The target is DsrE, a sulfur reduction protein, and the binder is a nanobody. The site combines exposed hydrophobic strand residues with neighboring loops and helices that carry charged and polar groups.

Target sequence: MKVVFHIDELEKWSETGKNVKNLIKASPETTIVVSVNGIAITGYLDSANAEFLNLKEVVFHACANAMRANHVSESSLPEQVIVVPAGVLDLVELQSQGYAYIKP

Starting nanobody: EVQLQASGGGLVQPGGSLRLSCAASGITSRIKAMSWYRQAPGKQREVVATIYSNGIISYQDSVEGRFTISRDMAKNTVYLQMNSLKPEDTAVYFCNAIVNAGSRQEYWGQGTQVTVSS

Predicted starting complex, target first:
């Protein structure tokens, strides 16, 4: 089973983190990607999200277009975060591979 | 100068197997992900399999259970074992690497043709 969690609102980081942790416990075999765009991109810089971002079971994607729009440099991101060219394209490509889409 | 060298393509009958290799050289920074893509005539390039630096692996639904991606971290080489091949797997296969070296850097190998036909 494969799932992508989409965060495009700053206030959804906490809820998404809880949902992802619950999913890891319920289904440890599930592949989990978190794809972030919009203003939510600045949540990668928020120390409140550090525990979530350090989960080894999760892949984190950052939209390059959102980074430019919000003045987030690649060097400021946590090391594990992977920059993708466009967040919308990332979501389409993941779903075409069979990822379930979840927006908390 | 970064090079991705892909090999192992060829002609095989349906139900056959092939093993693709992609060796990365000239990379001085940590590789975050390595992927296999494919492009069939008249179709868009699509992701087949990805292996992330944290060990997470993702497969396209149409190949899951038949293809296996693996990586030799010491050699910066990624492999794609392709079993139970079907005519719809016919495509040019490309390898890809994502590296952060102060800015996002994405590298592509040359394609290798895989043809599944009787």
């Amino acid at each position: 089973m494969k799932v992508v969690f989409h965060i495009d609102e700053l206030e959804k980081w906490s809820e998404t983190g809880k949902n992802v942790k619950n999913l890891i416990k319920a289904s440890p075999e599930t592949t989990i990607v978190v794809s972030v765009n919009g203003i939510a991109i600045t949540g990668y810089l928020d120390s409140a999200n550090a525990e979530f971002l350090n989960l080894k079971e999760v892949v984190f994607h950052a939209c390059a277009n959102a980074m430019r729009a919000n003045h987030v440099s690649e060097s400021s991101l946590p090391e594990q975060v992977i920059v993708v060219p466009a967040g919308v394209l990332d979501l389409v490509e993941l779903q075409s591979q069979g990822y379930a889409y979840i927006k908390p | 100068e970064v090079q991705l060298q892909a090999s192992g393509g060829g002609l095989v009958q349906p139900g056959g197997s092939l093993r693709l290799s992609c060796a990365a050289s000239g990379i001085t920074s940590r590789i975050k992900a390595m992927s296999w893509y494919r492009q069939a005539p008249g179709k868009q390039r699509e992701v087949v399999a990805t292996i992330y630096s944290n060990g997470i692996i993702s497969y396209q639904d149409s190949v899951e259970g038949r293809f296996t991606i693996s990586r030799d971290m010491a050699k910066n080489t990624v492999y794609l074992q392709m079993n139970s091949l079907k005519p719809e797997d016919t495509a040019v296969y490309f390898c890809n690497a994502i590296v952060n070296a102060g800015s996002r850097q994405e590298y592509w190998g040359q394609g290798t043709q895989v043809t599944v036909s009787s």

Residues are numbered sequentially along each chain, not by an antibody scheme. All structures and effects on binding here are computed rather than measured.

At the start, the nanobody's CDR1 meets target E79 to I82, CDR2 lies along target K56 to V59, and CDR3 reaches target E74, I82 and V83. Framework residues engage target K2 and Q97. Each mutant is compared with its parent, the best design so far, whose replacements it inherits.

## Serine and arginine in CDR3

S103 grazes target E74, while R104 hydrogen-bonds to E74 through backbone and rests against target V83. What does S103->N/R104->E do?

Predicted affinity falls sharply, and the mutant has no reliable modelled position. A negative charge near E74 may be repelled, though the two replacements cannot be separated.

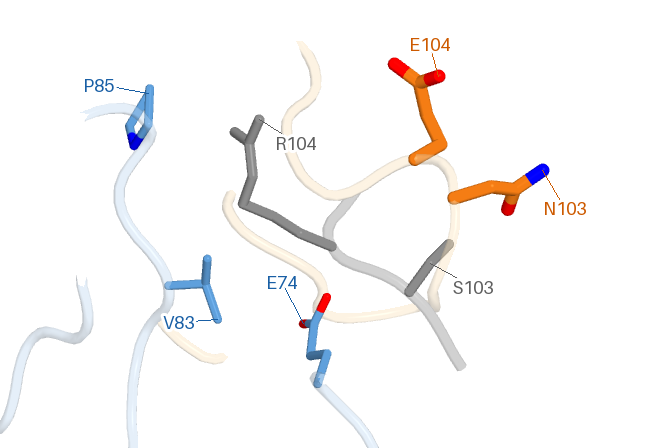
S103->N/R104->E overlaid on the parent's pose near target E74, V83 and P85, with old side chains gray, new ones orange and target residues blue. Dashes in these pictures mark polar contacts in a single prediction; the text goes by what most predictions agree on, which may be fewer bonds.

## Positions 56 and 104

I56 lies against target E57, V58 and V59, and R104 touches target E74 and V83. How does I56->V/R104->Y fare?

The pair is predicted to destabilize the complex greatly, leaving its arrangement uncertain. Valine offers less hydrophobic surface and tyrosine removes a positive charge; either could matter.

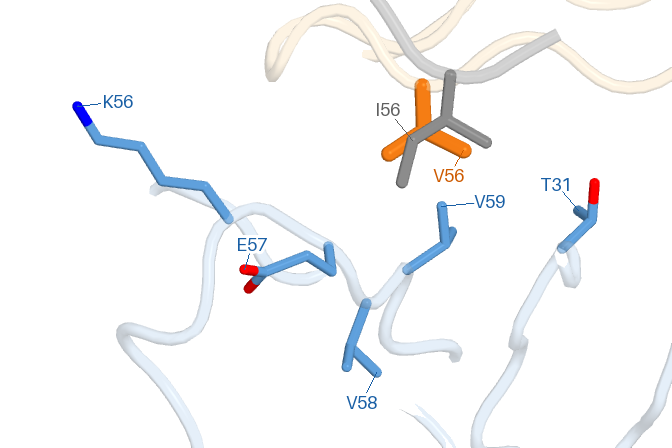
I56->V beside target T31 and K56 to V59.

## Position 57

I57 only brushes target T31. Does the polar replacement I57->T make a difference?

Predicted affinity is essentially unchanged, and the parent stays. T57 makes a backbone hydrogen bond with T31, but a new bond need not be a net gain, since polar groups give up water to form it.

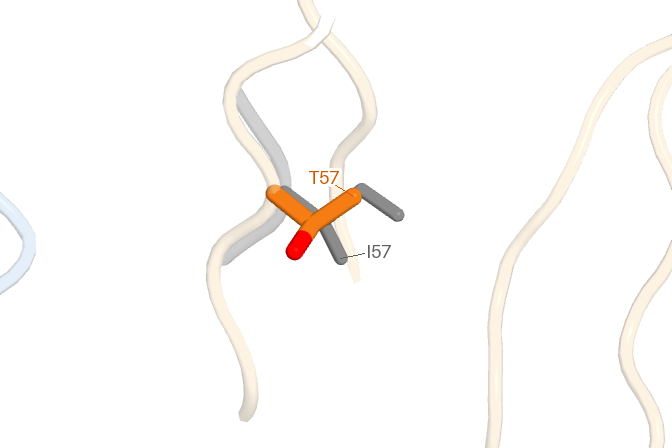
I57->T, with no target residue close enough to be drawn.

## The basic residues of CDR1

R30 forms a salt bridge with target E79. K32 hydrogen-bonds to the backbone of target E79 and V81 and leans on I82. What follows from R30->K/K32->Y?

The predicted effect is strongly negative, with no dependable placement. Lysine keeps the charge at 30 but has less reach, and a rigid ring at 32 may fit poorly against the target.

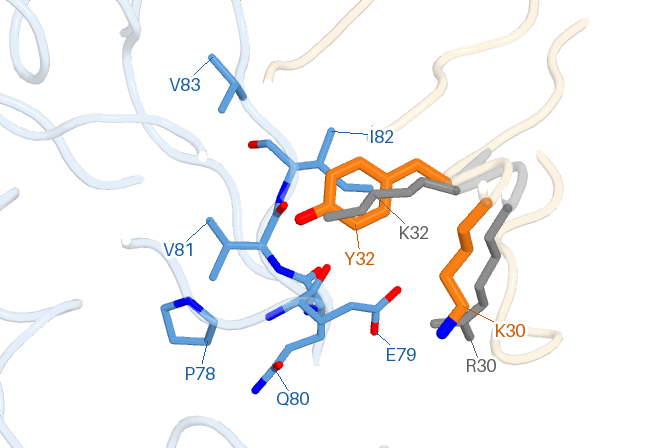
R30->K/K32->Y overlaid on the parent's pose beside target P78 to V83.

## Tryptophan at 100

N100 sits against target E74. What happens with the larger side chain of N100->W?

Predicted affinity drops steeply, and no convincing complex emerges. This lone replacement suggests that a broad, rigid ring suits the polar surroundings of E74 badly.

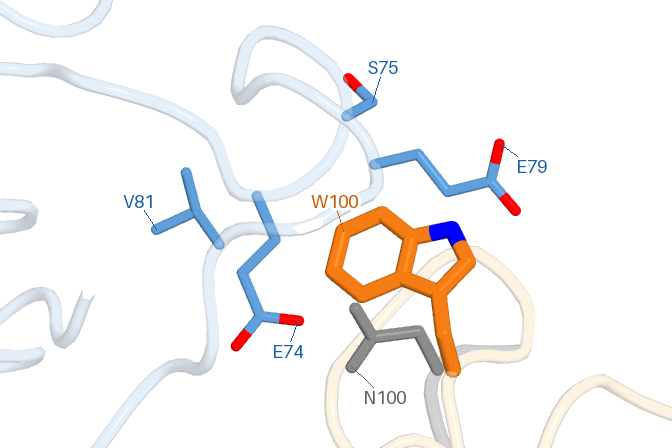
N100->W near target E74, S75, E79 and V81.

## Three tyrosines

A33 skims target I82, N100 touches target E74, and R104 meets E74 and V83. How does A33->Y/N100->Y/R104->Y compare?

It is predicted to destabilize the complex severely, and the docking is unresolved. Another aromatic at 100 echoes the tryptophan result, but any of these rings could be responsible.

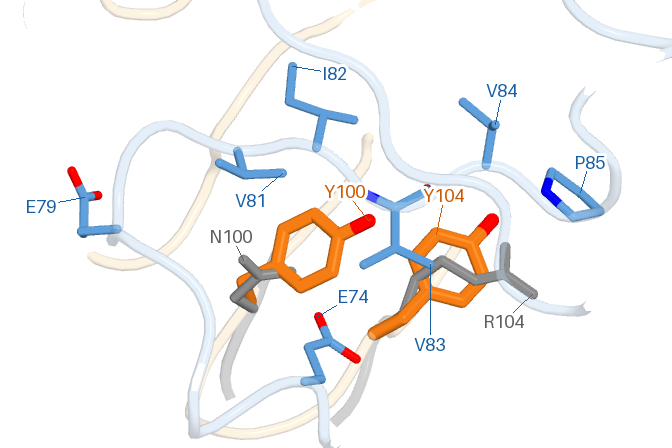
N100->Y/R104->Y overlaid on the parent's pose near target E74, E79 and V81 to P85.

## Leucine at 105

Q105 in CDR3 has no lasting contact with the target. What comes of Q105->L?

Predicted affinity rises, and this mutant becomes the parent. L105 settles against target V83 and P85. Leucine probably helps by covering nonpolar surface that the polar glutamine leaves exposed.

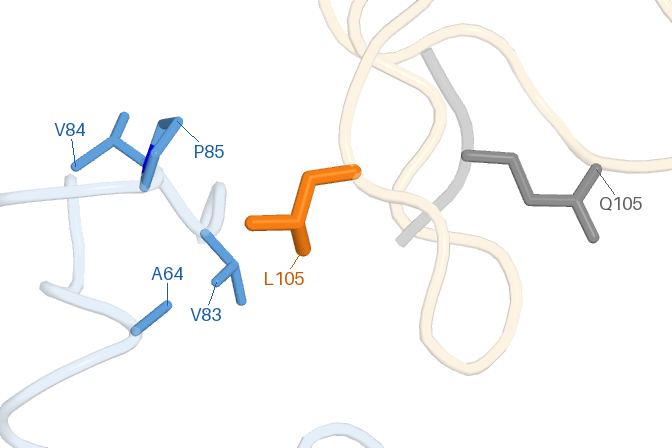
Q105->L beside target A64, V83, V84 and P85.

## Positions 58, 59 and 102

S58 now hydrogen-bonds to target Q97 and Y99 and nestles against Y99. Y59 makes a backbone hydrogen bond with target K2, and G102 lightly touches target E74. What does S58->D/Y59->Q/G102->D bring?

The predicted effect is heavily negative. D58 gains a salt bridge with K2 and still bonds to Y99, and Q59 keeps the backbone bond. D102 makes a backbone bond with E74 but brings like charges together. Binder N100 gains contacts, while framework Q60 and D61 lose target Q97 and binder K32 loses target V81. Repulsion and these losses plausibly outweigh the gains.

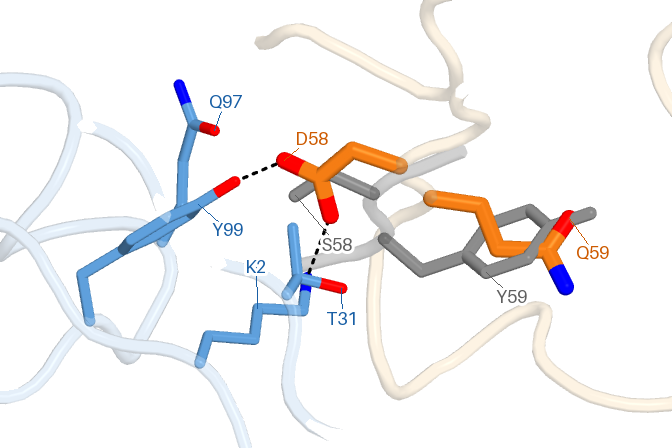
S58->D/Y59->Q among target K2, T31, Q97 and Y99.

## Positions 57, 58 and 105

I57 is marginally in contact with target T31, S58 bonds to target Q97 and Y99, and L105 covers target V83 and P85. How does I57->V/S58->N/L105->V turn out?

Predicted affinity plunges, and the binding geometry is uncertain. The replacements look mild, but asparagine may crowd the space around Y99, and valine may fall short of leucine's patch.

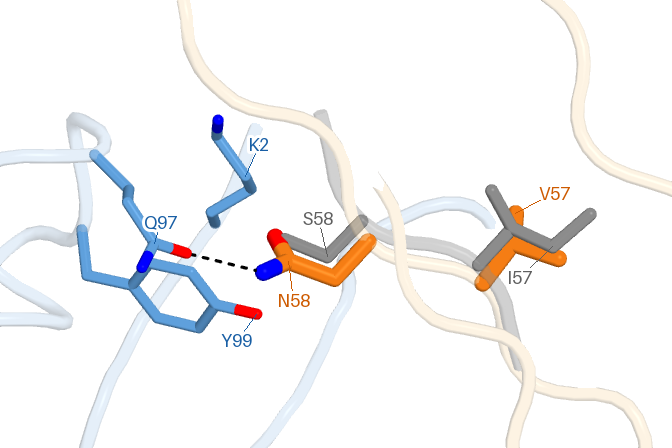
I57->V/S58->N near target K2, Q97 and Y99.

## Across CDR1 and CDR2

R30 pairs with target E79, N54 grazes target K56, V58 and V59, and S58 bonds to target Q97 and Y99. What is the effect of R30->L/N54->Y/S58->G?

A large destabilization is predicted, without a trustworthy structure. Leucine cannot form the salt bridge and glycine has no hydroxyl, so lost polar contacts are a possible cause, as is the added bulk at 54.

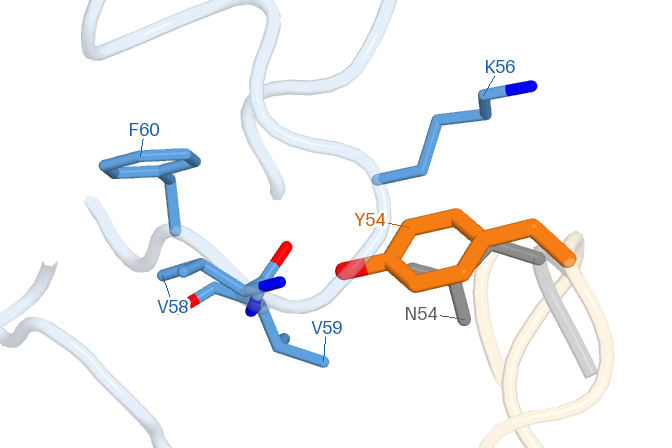
N54->Y overlaid on the parent's pose beside target K56, V58, V59 and F60.

## Arginine at 105

L105 rests on target V83 and P85, with acidic E74 nearby. How does L105->R compare?

Predicted affinity falls a long way. R105 forms a salt bridge with E74 and still touches V83, but leaves P85. Binder Q60 also loses target Q97, and binder N100 no longer rests against V83. An exposed charge pair appears to be poor compensation for hydrophobic contact here.

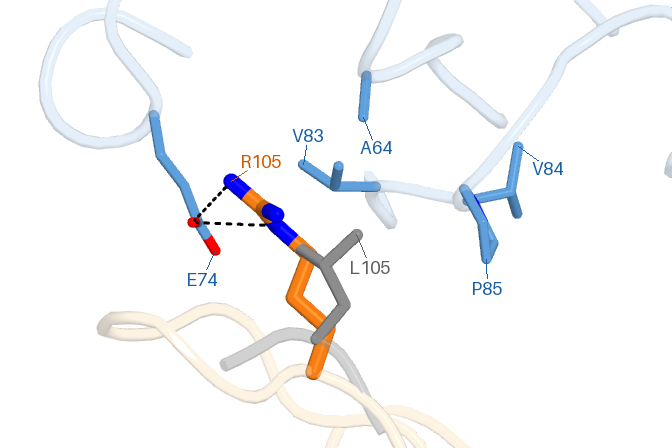
L105->R among target A64, E74 and V83 to P85.

## Phenylalanine at 98

I98 in CDR3 lies against target I82. What does I98->F change?

The predicted effect is neutral, so the replacement is not kept. F98 reaches target V84 as well as I82, and binder N100 gains contacts with V81 and I82, while binder S58 loses its close fit against target Y99. These shifts may cancel.

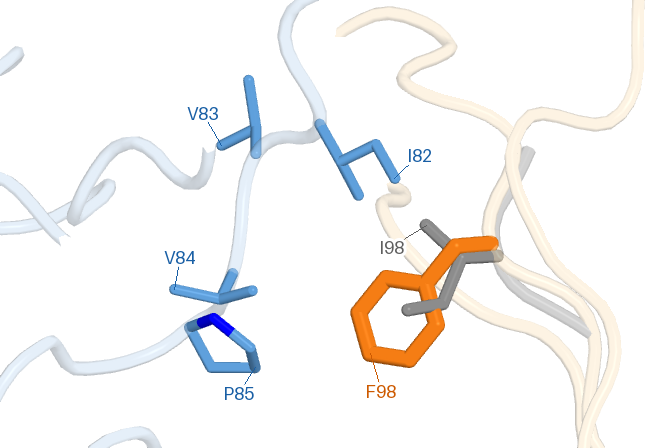
I98->F beside target I82 to P85.

## Glycine at 100

In this parent, N100 touches target V83 and hydrogen-bonds to its backbone. What happens with N100->G?

Predicted affinity falls, though less than with tryptophan earlier. G100 merely brushes target E74, and binder I98 loses target I82. The side chain at 100 apparently supplies useful contacts, and may also steady the loop.

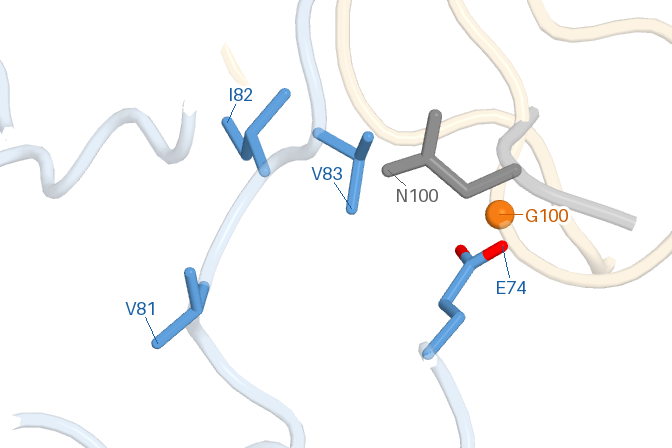
N100->G near target E74 and V81 to V83.

## Positions 56 and 58

I56 covers target E57 to V59, and S58 bonds to target Q97 and Y99. Where does I56->T/S58->E lead?

The predicted effect is sharply negative, and the nanobody cannot be placed reliably. Threonine brings a hydroxyl to a largely nonpolar contact, and glutamate may be too long for serine's niche. Their individual shares are unknown.

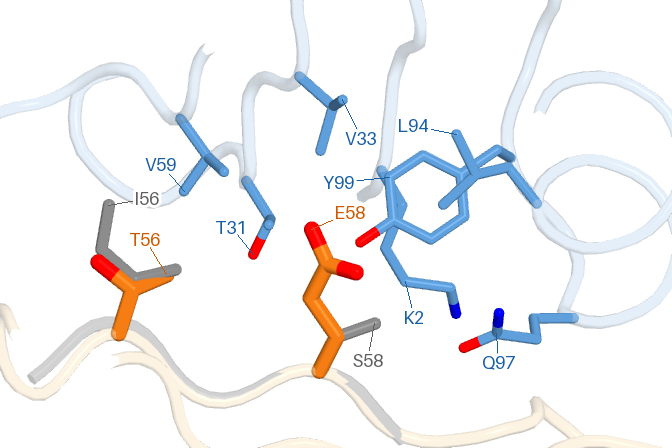
I56->T/S58->E overlaid on the parent's pose near target K2, T31, V59, Q97 and Y99.

## Positions 54, 102 and 105

N54 skims target K56, V58 and V59, G102 skims target E74, and L105 sits on target V83 and P85. How does N54->D/G102->K/L105->W perform?

Predicted affinity drops greatly, with no well-defined complex. The new charges look complementary to K56 and E74, but that is not enough. Tryptophan may be oversized at 105, or the loop may need glycine's flexibility at 102.

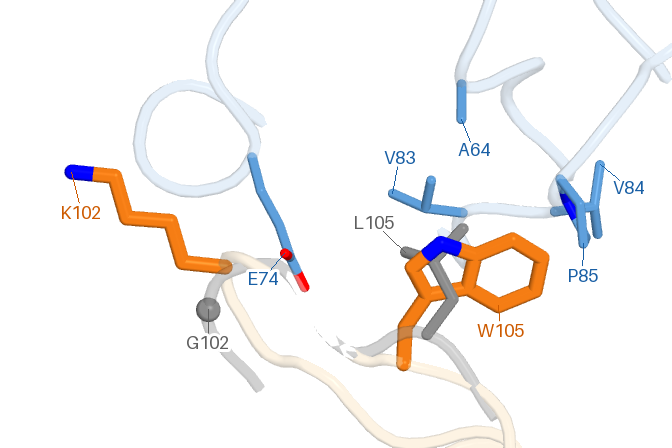
G102->K/L105->W overlaid on the parent's pose near target A64, E74 and V83 to P85.

## The tip of CDR3

N100 holds target V83 and its backbone, A101 grazes target E74, and S103 makes no persistent contact. What results from N100->R/A101->G/S103->G?

The combination is predicted to stabilize the complex and becomes the parent. R100 lies against E74, forms a salt bridge with it, and hydrogen-bonds to the backbone of target E74, P78, E79 and V81. G101 makes a backbone bond with E74, while G103 stays clear. Binder R30 loses its bridge to E79, and binder K32 its bond to V81.

Unlike an aromatic ring, arginine is flexible and rich in hydrogen-bond donors, which probably suits this cluster of oxygen atoms. The glycines may let the loop adapt, so the credit belongs to the set.

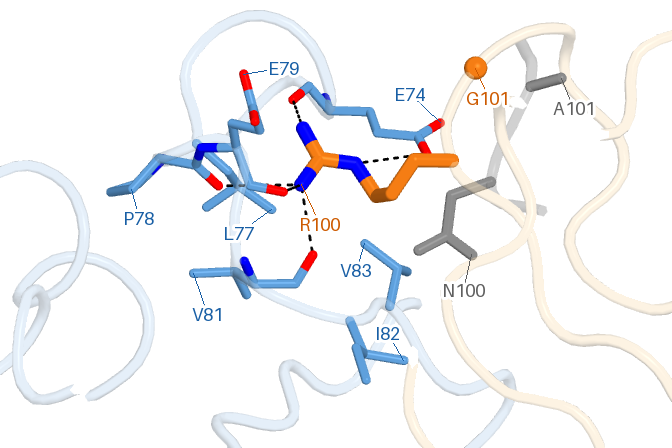
N100->R/A101->G beside target E74, L77 to E79 and V81 to V83.

## Positions 32 and 98

K32 and I98 both rest against target I82, and K32 no longer bonds to the target backbone. What does K32->M/I98->F do here?

The predicted effect is positive, and both replacements are carried forward. M32 contacts target Q80 and I82, F98 spreads over I82, V84 and P85, and binder R30 regains its salt bridge with E79.

Methionine keeps a long, flexible chain without a charge to bury, which may suit I82. Since I98->F alone is neutral in an earlier parent, the gain could come from M32, from the pairing, or from F98 fitting the altered CDR3 better.

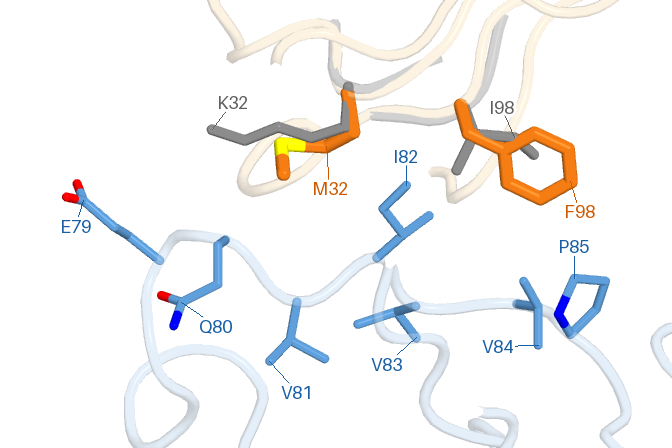
K32->M/I98->F along target E79 to P85.

## Positions 52, 59 and 99

Y52 lies against target V59 and I82, Y59 makes a backbone bond with target K2, and V99 just reaches target E74. How does Y52->R/Y59->H/V99->Q fare?

Predicted affinity falls steeply, and no credible arrangement is found. Putting a charge between hydrophobic V59 and I82 is a plausible cause, though it is not tested alone.

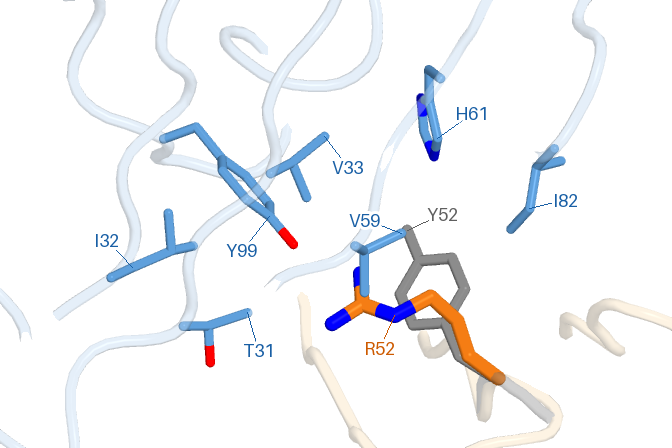
Y52->R overlaid on the parent's pose near target V33, V59, H61 and I82.

## What the target wants

The best design carries K32->M/I98->F/N100->R/A101->G/S103->G/Q105->L. Its predicted affinity is far above that of the start, and its interface is modelled with confidence.

Final nanobody: EVQLQASGGGLVQPGGSLRLSCAASGITSRIMAMSWYRQAPGKQREVVATIYSNGIISYQDSVEGRFTISRDMAKNTVYLQMNSLKPEDTAVYFCNAFVRGGGRLEYWGQGTQVTVSS

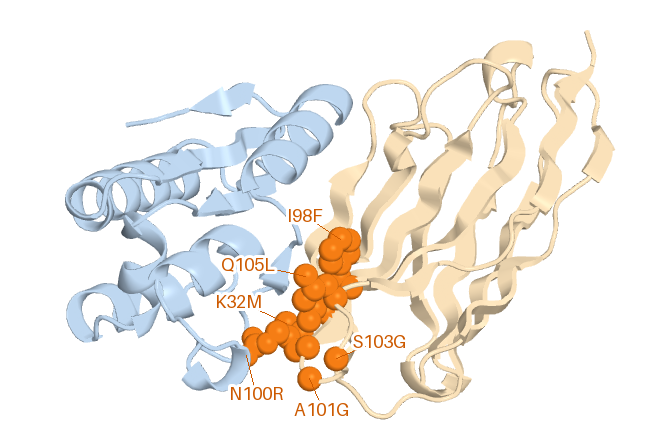
The final complex, with the target pale blue, the nanobody pale orange and side chains that differ from the start as orange spheres.

The predictions favor nonpolar cover over target V59 and I82 to P85, supplied by binder M32, Y52, I56, F98 and L105. Leucine at 105 is the only gain isolated to one replacement. Beside this patch, they favor arginine at 100, with glycines at 101 and 103, to engage target E74 and the nearby backbone.

Polar contacts complete the interface: binder R30 with target E79, S58 with target Y99, and Y59 and D61 with target K2. Framework V47, Q60 and D61 hold target Q97. A small hydroxyl side chain at 58 and arginine at 104 seem worth keeping, since every mutant altering either is predicted to bind much more weakly, though always alongside other replacements.

The predictions argue against tryptophan or glycine at 100 and arginine at 105, and more tentatively against acidic side chains near target E74. They favor a new salt bridge only where the surrounding hydrophobic fit survives.